# Side-chain replacements in a nanobody designed against a DUF2971 protein

The target is a bacterial DUF2971 domain-containing protein.

Target sequence: MKLYKYKSLANLWHVLDLVLNQRLYCAHWSTLNDPLEGRYEIFLGNKPSKLESIMVSRIEQARNGFRIASLSAAATNFLLWSHYADGHKGVAIEVDIPEDHPELTKVTYSPFSSIFSEKAQTQEDMRHLFNGKGEEWAYEEEYRIITDRQYFDLPSKPSRLLLGPMVPDEQAALLRKALFGHIEIVTMELDRMQGILVVVGPTPSLQPSMQALGVVGG

Starting nanobody, numbered sequentially along its chain: QVQLVESGGGVVQPGRSLRLSCAASGSTDNIFIIGWYRQAPGKQRELVASIITPIGNINYADSVKGRFTISRDNSKNTMYLQMNSLKPEDTAVYYCYARPSLSGSTRVTEENHYWGQGTQVTVSS

Folding the sequences together gives this model.
Amino acid sequence: MKLYKYKSLANLWHVLDLVLNQRLYCAHWSTLNDPLEGRYEIFLGNKPSKLESIMVSRIEQARNGFRIASLSAAATNFLLWSHYADGHKGVAIEVDIPEDHPELTKVTYSPFSSIFSEKAQTQEDMRHLFNGKGEEWAYEEEYRIITDRQYFDLPSKPSRLLLGPMVPDEQAALLRKALFGHIEIVTMELDRMQGILVVVGPTPSLQPSMQALGVVGG
Amino acid sequence: QVQLVESGGGVVQPGRSLRLSCAASGSTDNIFIIGWYRQAPGKQRELVASIITPIGNINYADSVKGRFTISRDNSKNTMYLQMNSLKPEDTAVYYCYARPSLSGSTRVTEENHYWGQGTQVTVSS
Repeated sequence: MKLYKYKSLANLWHVLDLVLNQRLYCAHWSTLNDPLEGRYEIFLGNKPSKLESIMVSRIEQARNGFRIASLSAAATNFLLWSHYADGHKGVAIEVDIPEDHPELTKVTYSPFSSIFSEKAQTQEDMRHLFNGKGEEWAYEEEYRIITDRQYFDLPSKPSRLLLGPMVPDEQAALLRKALFGHIEIVTMELDRMQGILVVVGPTPSLQPSMQALGVVGG
Repeated sequence: QVQLVESGGGVVQPGRSLRLSCAASGSTDNIFIIGWYRQAPGKQRELVASIITPIGNINYADSVKGRFTISRDNSKNTMYLQMNSLKPEDTAVYYCYARPSLSGSTRVTEENHYWGQGTQVTVSS
């Protein structure tokens, strides 16, 4: 299935590593910066109960056992580009991962739930902690790689790099030069009438039109 | 080294149930993924269900969701696949699968994948 990894161009090396080494960096759970992700927070006082301490220890032990890479099935959603591609100044890298890959999971979305109950002791509850988000995040269409490895080797070569509509011409030109022959690079444009992003096709060489939006390095 | 032995395969009528078992032995302390794959004649091996053991994350193929249930008994080092509402399309050899943790390794090889011998499941009227 086609999935998208959104990235800032603030560190070009991470983009090049993904494309050229055909791998996804998988972060340790404790380093993720989204405080609302999974809604697994447990609030303890200064002297937690024995049950609360056991729950925290089980959650921490599970977190130490794996790493995560986040992907989206959506390539055209305005909010994803705003939040995860440096305000449309970044990129999305299109990868192809078998839908049934054992390390790939689809995030489940539900009404607000806090795992602040004693019921978070079961394996089912632990699954909700790491695979669930509130319904307000459903627009992300998130998939996760859950692995024990620092890098997930992509089963196939990344197919496209989607340039955000606000990528500076100098950065776009550098990317096209650095990745020449390794990946198809396409430019996105904001469709203001629909509030989504669309892929801009290449303009014929003698008919400059949509291509003037920076696809040929501006 | 991990050894995997499947059991519980057989011939059943459509709409019936089977339960597959996979007993694991050997160096089982460091398993990260366990699961079931199947291979029908002339087709590629496909995932049926898997568990990521540290958190119990379960993945099912779309074709079996709602009909099949994977579970694990850690005290017996045994994994199960409960197969309900069986269809002729479920006819295949079913393989137990395990992959050890690779957190201390920088490479992945075929030697890191452990497979059982397989058990035949046949669904026919």

All structures and binding effects described here are computed, and none has been measured.

Step 1. The starting nanobody, the first reference, receives aspartate in place of Ile55 (CDR2), with asparagine in place of Arg99 and arginine in place of Leu102 (CDR3). This is expected to hurt binding. In the reference, Ile55 rests on target Phe66, Phe130 and Ile146, Arg99 forms salt bridges with target Glu103 and Asp148, and Leu102 lies against target Arg149. The variant cannot be placed reliably, but charge on a hydrophobic patch, lost salt bridges and neighboring arginines are all plausible costs.

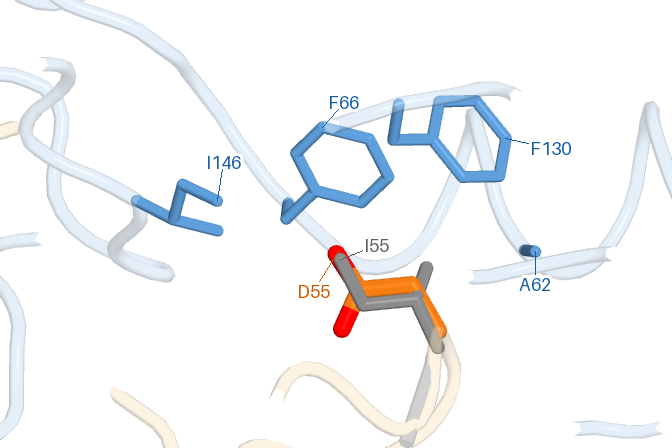
Aspartate in place of Ile55 near target Phe66, Phe130 and Ile146, with the old side chain gray, the new one orange and target residues blue. Only one of the repeated predictions is pictured each time, with dashes for its possible hydrogen bonds; the text follows the consensus of the predictions, so the two can differ.

Step 2. CDR2 takes tryptophan in place of Ile52 and tyrosine in place of Ile55, for a predicted loss. Both isoleucines touch target Ile146 in the reference. The new contacts are uncertain, though the aromatic rings may be too bulky to share that space.

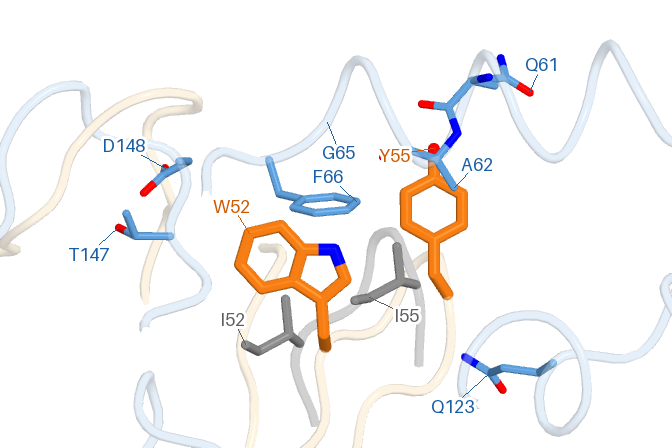
Tyrosine at 55 and tryptophan at 52, with target Ala62, Gly65, Phe66 and Gln123.

Step 3. Asparagine in place of Ile33 (CDR1), isoleucine in place of Asn57 (CDR2) and tryptophan in place of Ser101 (CDR3) are together expected to hurt. Ile33 ordinarily contacts target Glu103, while Asn57 and Ser101 hydrogen-bond to target Asn131 and Asp148, respectively. Without a dependable model of the altered complex, no single replacement can be blamed.

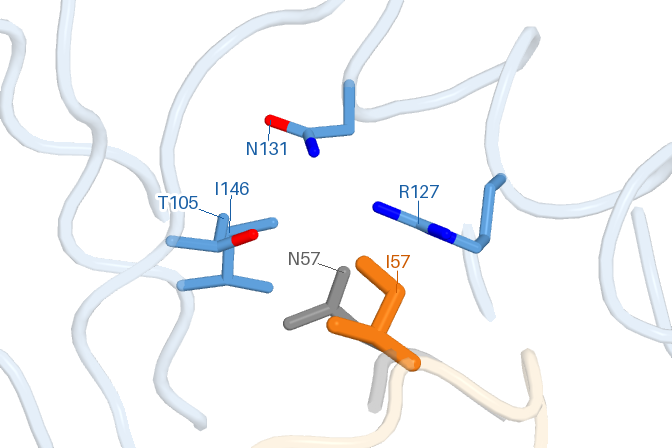
Isoleucine in place of Asn57, with target Thr105, Arg127, Asn131 and Ile146.

Step 4. With leucine in place of Ile33 (CDR1), serine in place of Thr53 and leucine in place of Asn57 (both CDR2), predicted binding is about unchanged, and the reference stays. The first two replacements are conservative, and Thr53 only grazes target Gln123. Leucine cannot make the side-chain hydrogen bond to target Asn131, which suggests that bond is dispensable, although this variant's position on the target is also unresolved.

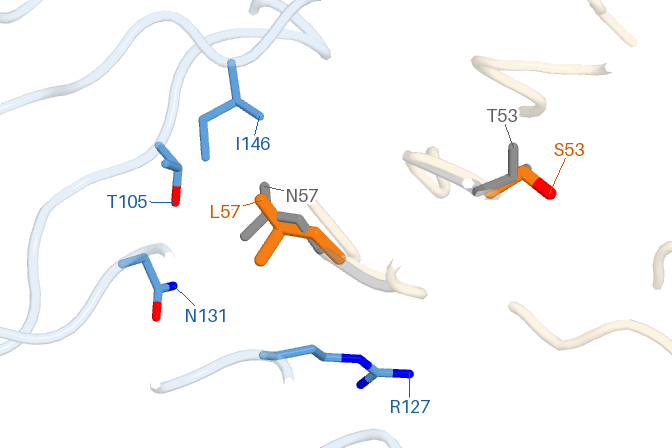
Leucine at 57 and serine at 53, with target Thr105, Arg127, Asn131 and Ile146.

Step 5. Glutamine in place of Phe32 (CDR1) and leucine in place of Ile55 (CDR2) give a predicted loss. The Phe32 ring lies against target Phe66, Thr147 and Asp148, a surface that a flexible, polar side chain probably covers poorly. Leucine keeps the size of Ile55 but branches differently. How the variant sits remains unclear.

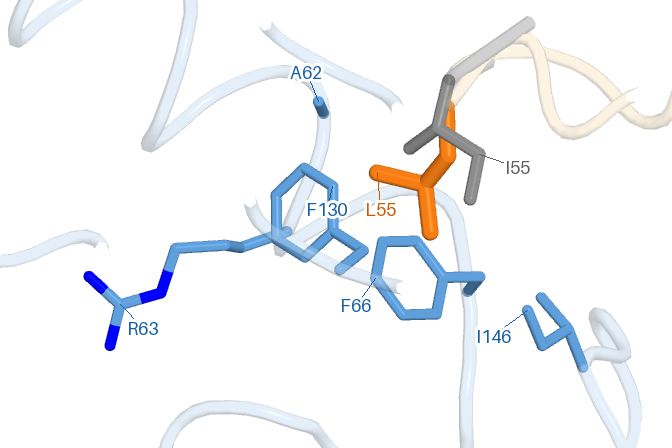
Leucine in place of Ile55, with target Ala62, Phe66, Phe130 and Ile146.

Step 6. The next variant has valine in place of Ile55 (CDR2) and leucine in place of Pro100 (CDR3). The pair is expected to hurt, and no clear binding arrangement emerges. Valine, one carbon shorter, may underfill the target's hydrophobic patch. Pro100 only brushes target Asp148, but its ring may hold CDR3 in shape.

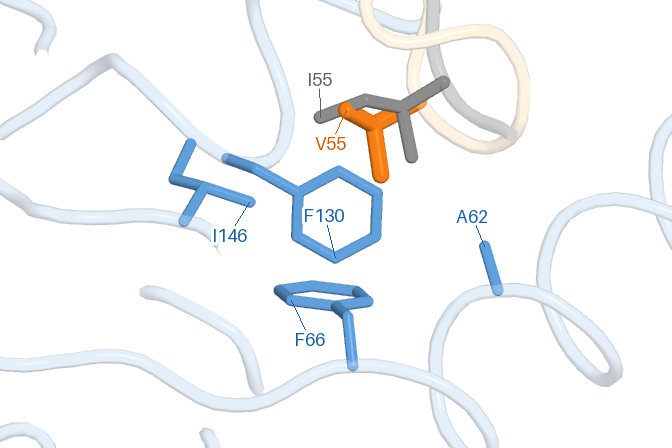
Valine in place of Ile55, with target Ala62, Phe66, Phe130 and Ile146.

Step 7. Alanine in place of Phe32 (CDR1), serine in place of Gly56 (CDR2) and glutamine in place of Ser101 (CDR3) amount to a predicted loss. Alanine removes the ring that meets target Phe66, and glutamine lengthens the side chain that bonds to target Asp148. Gly56, only marginally in contact with target Gln123 and Arg127, may provide backbone freedom. These remain conjectures, since the variant's contacts are undetermined.

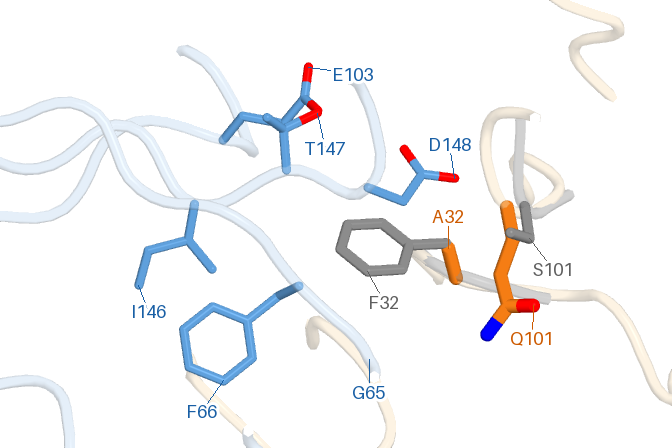
Alanine at 32 and glutamine at 101, with target Phe66, Glu103, Thr147 and Asp148.

Step 8. Threonine in place of Phe32 (CDR1), alanine in place of Ile55 and leucine in place of Asn57 (both CDR2) are expected to hurt. The complex is poorly defined, but Leu57 appears tolerated in step 4. Suspicion therefore falls on shrinking the two hydrophobic side chains that meet target Phe66.

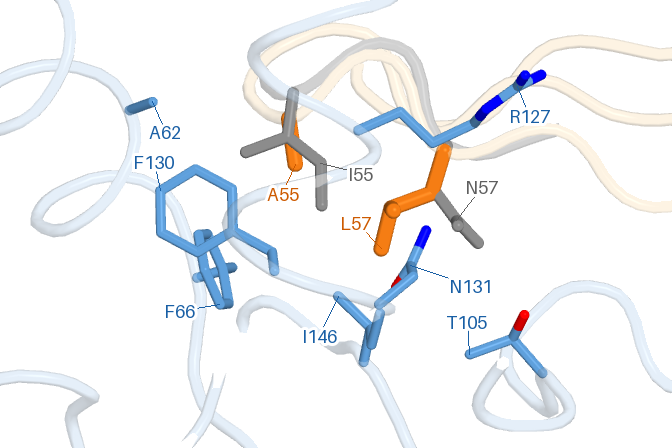
Alanine at 55 and leucine at 57, with target Phe66, Phe130, Asn131 and Ile146.

Step 9. CDR1 takes proline in place of Phe32 and valine in place of Ile33, and CDR2 takes threonine in place of Ile55. The result is a predicted loss, with no trustworthy placement. All three side chains shrink, probably reducing contact with target Phe66 and Glu103. Threonine branches like isoleucine but brings a hydroxyl to a nonpolar site.

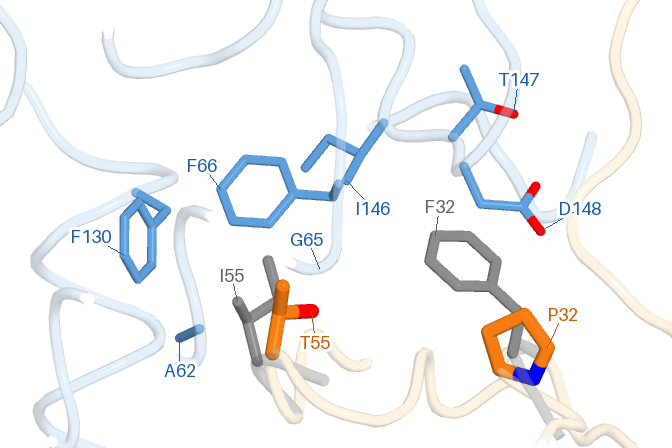
Threonine at 55 and proline at 32, with target Phe66, Phe130, Ile146 and Asp148.

Step 10. Tyrosine in place of Phe32 (CDR1), tyrosine in place of Ile52 and aspartate in place of Ile58 (both CDR2) are expected to hurt. The extra bulk may crowd target Phe66 and Ile146. Ile58 just reaches target Arg127, so aspartate might offer a favorable charge, but the model is too uncertain to show any pairing.

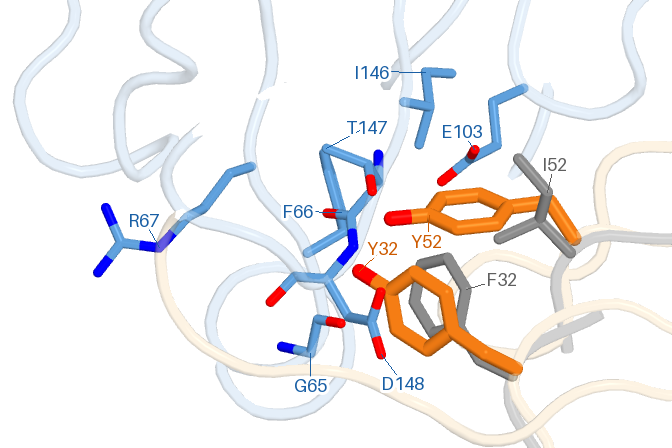
Tyrosines at 32 and 52, with target Phe66, Glu103, Ile146 and Asp148.

Step 11. Glycine in place of Ile33 (CDR1), glutamine in place of Ile55 (CDR2) and aspartate in place of Ser103 (CDR3) bring a predicted loss. Glycine removes the side chain touching target Glu103, and glutamine is polar for a site beside target Phe130. Ser103 skims target Asp148, which could repel an aspartate. No firm structure distinguishes these explanations.

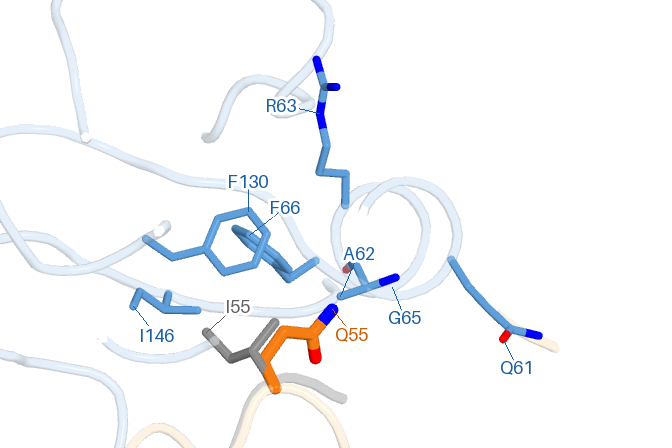
Glutamine in place of Ile55, with target Ala62, Phe66, Phe130 and Ile146.

Step 12. Arginine in place of Asn57 and glycine in place of Ile58, both in CDR2, are expected to hurt. Given step 4, giving up asparagine's bond to target Asn131 seems an insufficient explanation. The variant's orientation is doubtful, but arginine may be repelled by target Arg127, or glycine may loosen the loop.

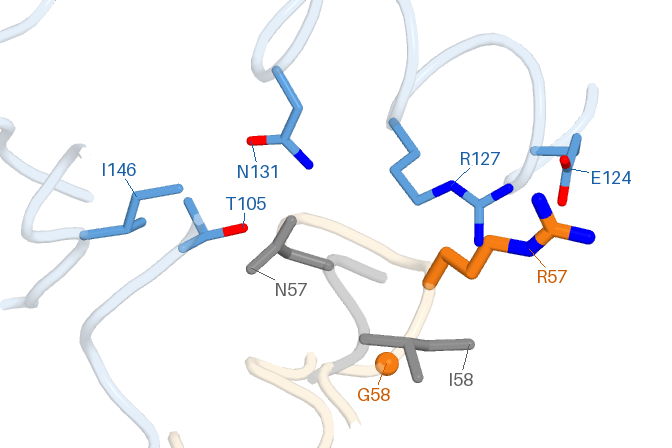
Arginine at 57 and glycine at 58, with target Glu124, Arg127 and Asn131.

Step 13. Leucine in place of Ile33 (CDR1), leucine in place of Pro54 (CDR2) and proline in place of Gly104 (CDR3) give a large predicted gain. Position 33 shifts from target Glu103 to Pro102, and the nanobody's Phe32 now touches target Glu103. Where Pro54 met target Gly65, Leu54 reaches Gln61 and Ala62 on the same helix. Gly104 had no lasting contact, whereas Pro104 lies against target Arg67 and Gln150 and hydrogen-bonds through its backbone to Arg149 and the backbone of Gln150. Proline may stiffen CDR3 in a suitable shape, though the replacements share the credit. Despite losing the bond from Ser101 to target Asp148, this design becomes the reference.

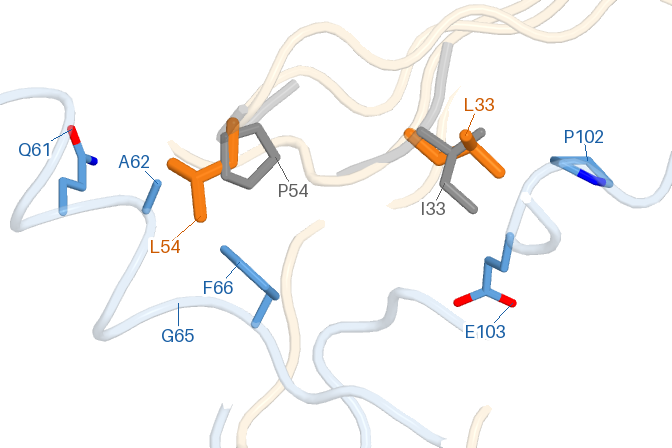
Leucines at 54 and 33, with target Gln61, Ala62, Gly65, Pro102 and Glu103.

Step 14. The new reference receives aspartate in place of Ser50 (CDR2) and isoleucine in place of Arg99 (CDR3), which is expected to hurt greatly. Ser50 sits against target Pro102, in an acidic loop that may reject another negative charge. Isoleucine, like asparagine in step 1, cannot keep the salt bridge to target Asp148. The variant has no convincing fit to the target.

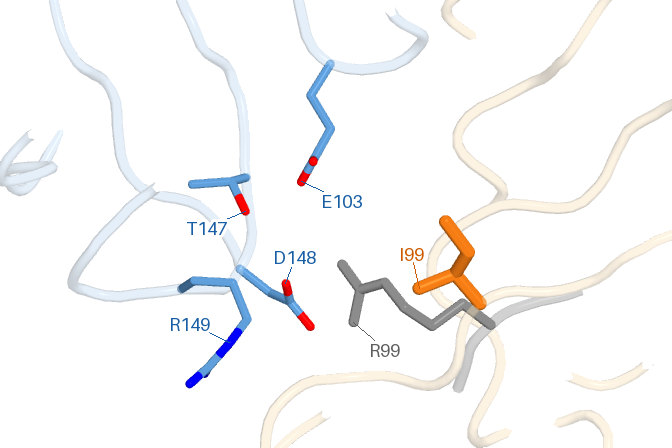
Isoleucine in place of Arg99, with target Glu103, Thr147, Asp148 and Arg149.

Step 15. Arginine in place of Ile55 and leucine in place of Ile58 (CDR2), with tyrosine in place of Pro104 (CDR3), produce a large predicted loss. Ile58 is peripheral, so the likelier causes are a charge beside target Phe66, Phe130 and Ile146, and removal of the proline that meets target Arg67 and Gln150. The new contacts cannot be assigned.

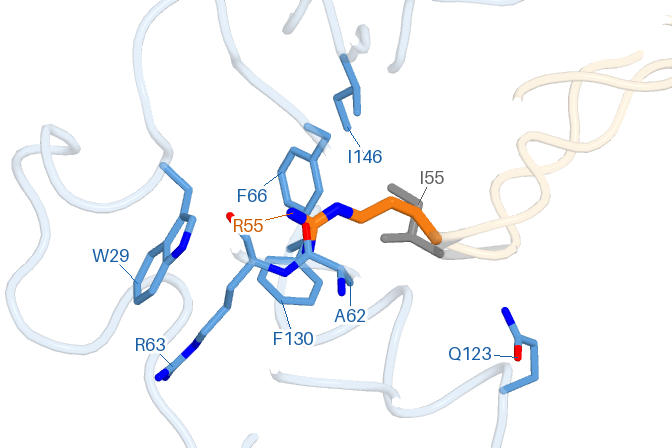
Arginine in place of Ile55, with target Phe66, Gln123, Phe130 and Ile146.

Step 16. Aspartate in place of Asn30 (CDR1) and glutamine in place of Thr106 (CDR3) are expected to help, and both are carried forward. Position 30 has no persistent target contact before or after, and position 106 keeps its backbone hydrogen bond to target Arg149. Elsewhere, Leu54 gains contact with target Arg58, while Pro104 stops packing against target Gln150. These contacts do not readily explain the gain.

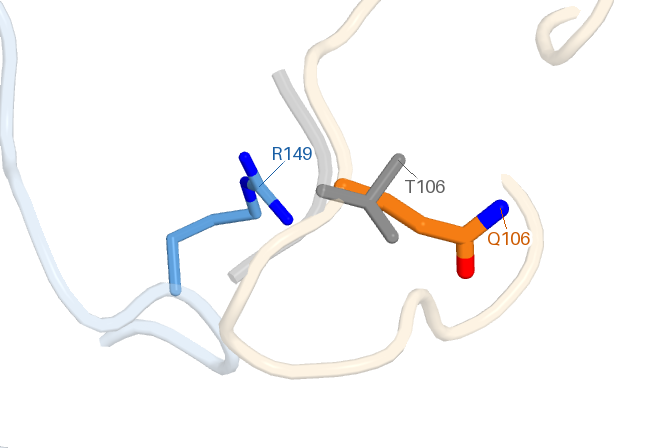
Glutamine in place of Thr106, with target Arg149.

Step 17. Methionine in place of Ile34 (CDR1), with tryptophan in place of Ser101 and glutamine in place of His113 (CDR3), yields a predicted gain, and all three are kept. Positions 34 and 113 make no regular target contact in either form. Ser101 now scarcely reaches target Asp148, whereas tryptophan spreads across target Gly65, Phe66 and Asp148, making it the likeliest contributor. A backbone hydrogen bond to target Gln123 passes from Ile55 to Thr53, and Pro104 leaves target Arg67. Trp101 also appears in the predicted loss of step 3, so its value may depend on the surrounding residues.

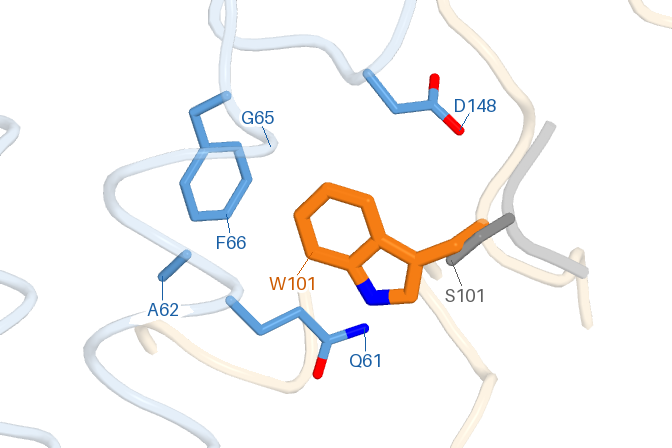
Tryptophan in place of Ser101, with target Gly65, Phe66 and Asp148.

The best design combines steps 13, 16 and 17, with a confidently modelled interface and a large predicted gain over the start.

Final sequence: QVQLVESGGGVVQPGRSLRLSCAASGSTDDIFLMGWYRQAPGKQRELVASIITLIGNINYADSVKGRFTISRDNSKNTMYLQMNSLKPEDTAVYYCYARPWLSPSQRVTEENQYWGQGTQVTVSS

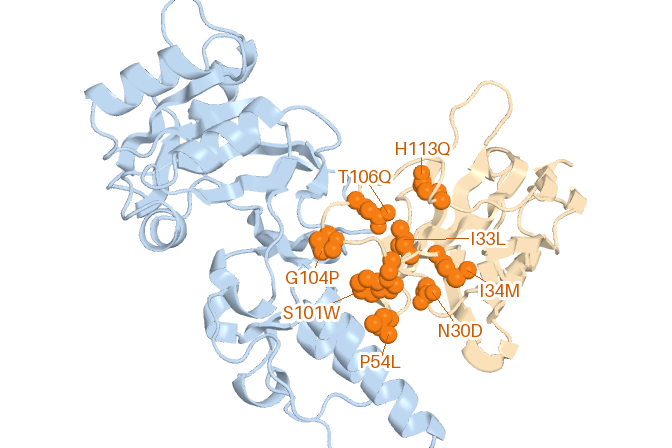
The final complex, with the target pale blue, the nanobody pale orange and side chains that differ from the start as orange spheres.

The predictions favor a close-fitting hydrophobic cluster around target Phe66, supplied by nanobody Phe32, Ile52, Leu54, Ile55 and Trp101. Ile55 also covers target Met126, Phe130 and Ile146, while Leu33 meets target Pro102. Every variant altering Phe32, Ile52 or Ile55 is a predicted loss, even with similar side chains, although none of these replacements is tested alone.

Beside this cluster, the predictions favor a positive Arg99 paired with target Glu103 and Asp148, and a CDR3 backbone, including Pro104, that hydrogen-bonds along target Asp148 to Gln150. Nanobody Arg107 adds a salt bridge to target Asp153. They argue against charged or polar side chains at nanobody position 55, aromatic bulk at 52, smaller side chains at 32, and changes that remove the charge at 99 or add an acid at 50.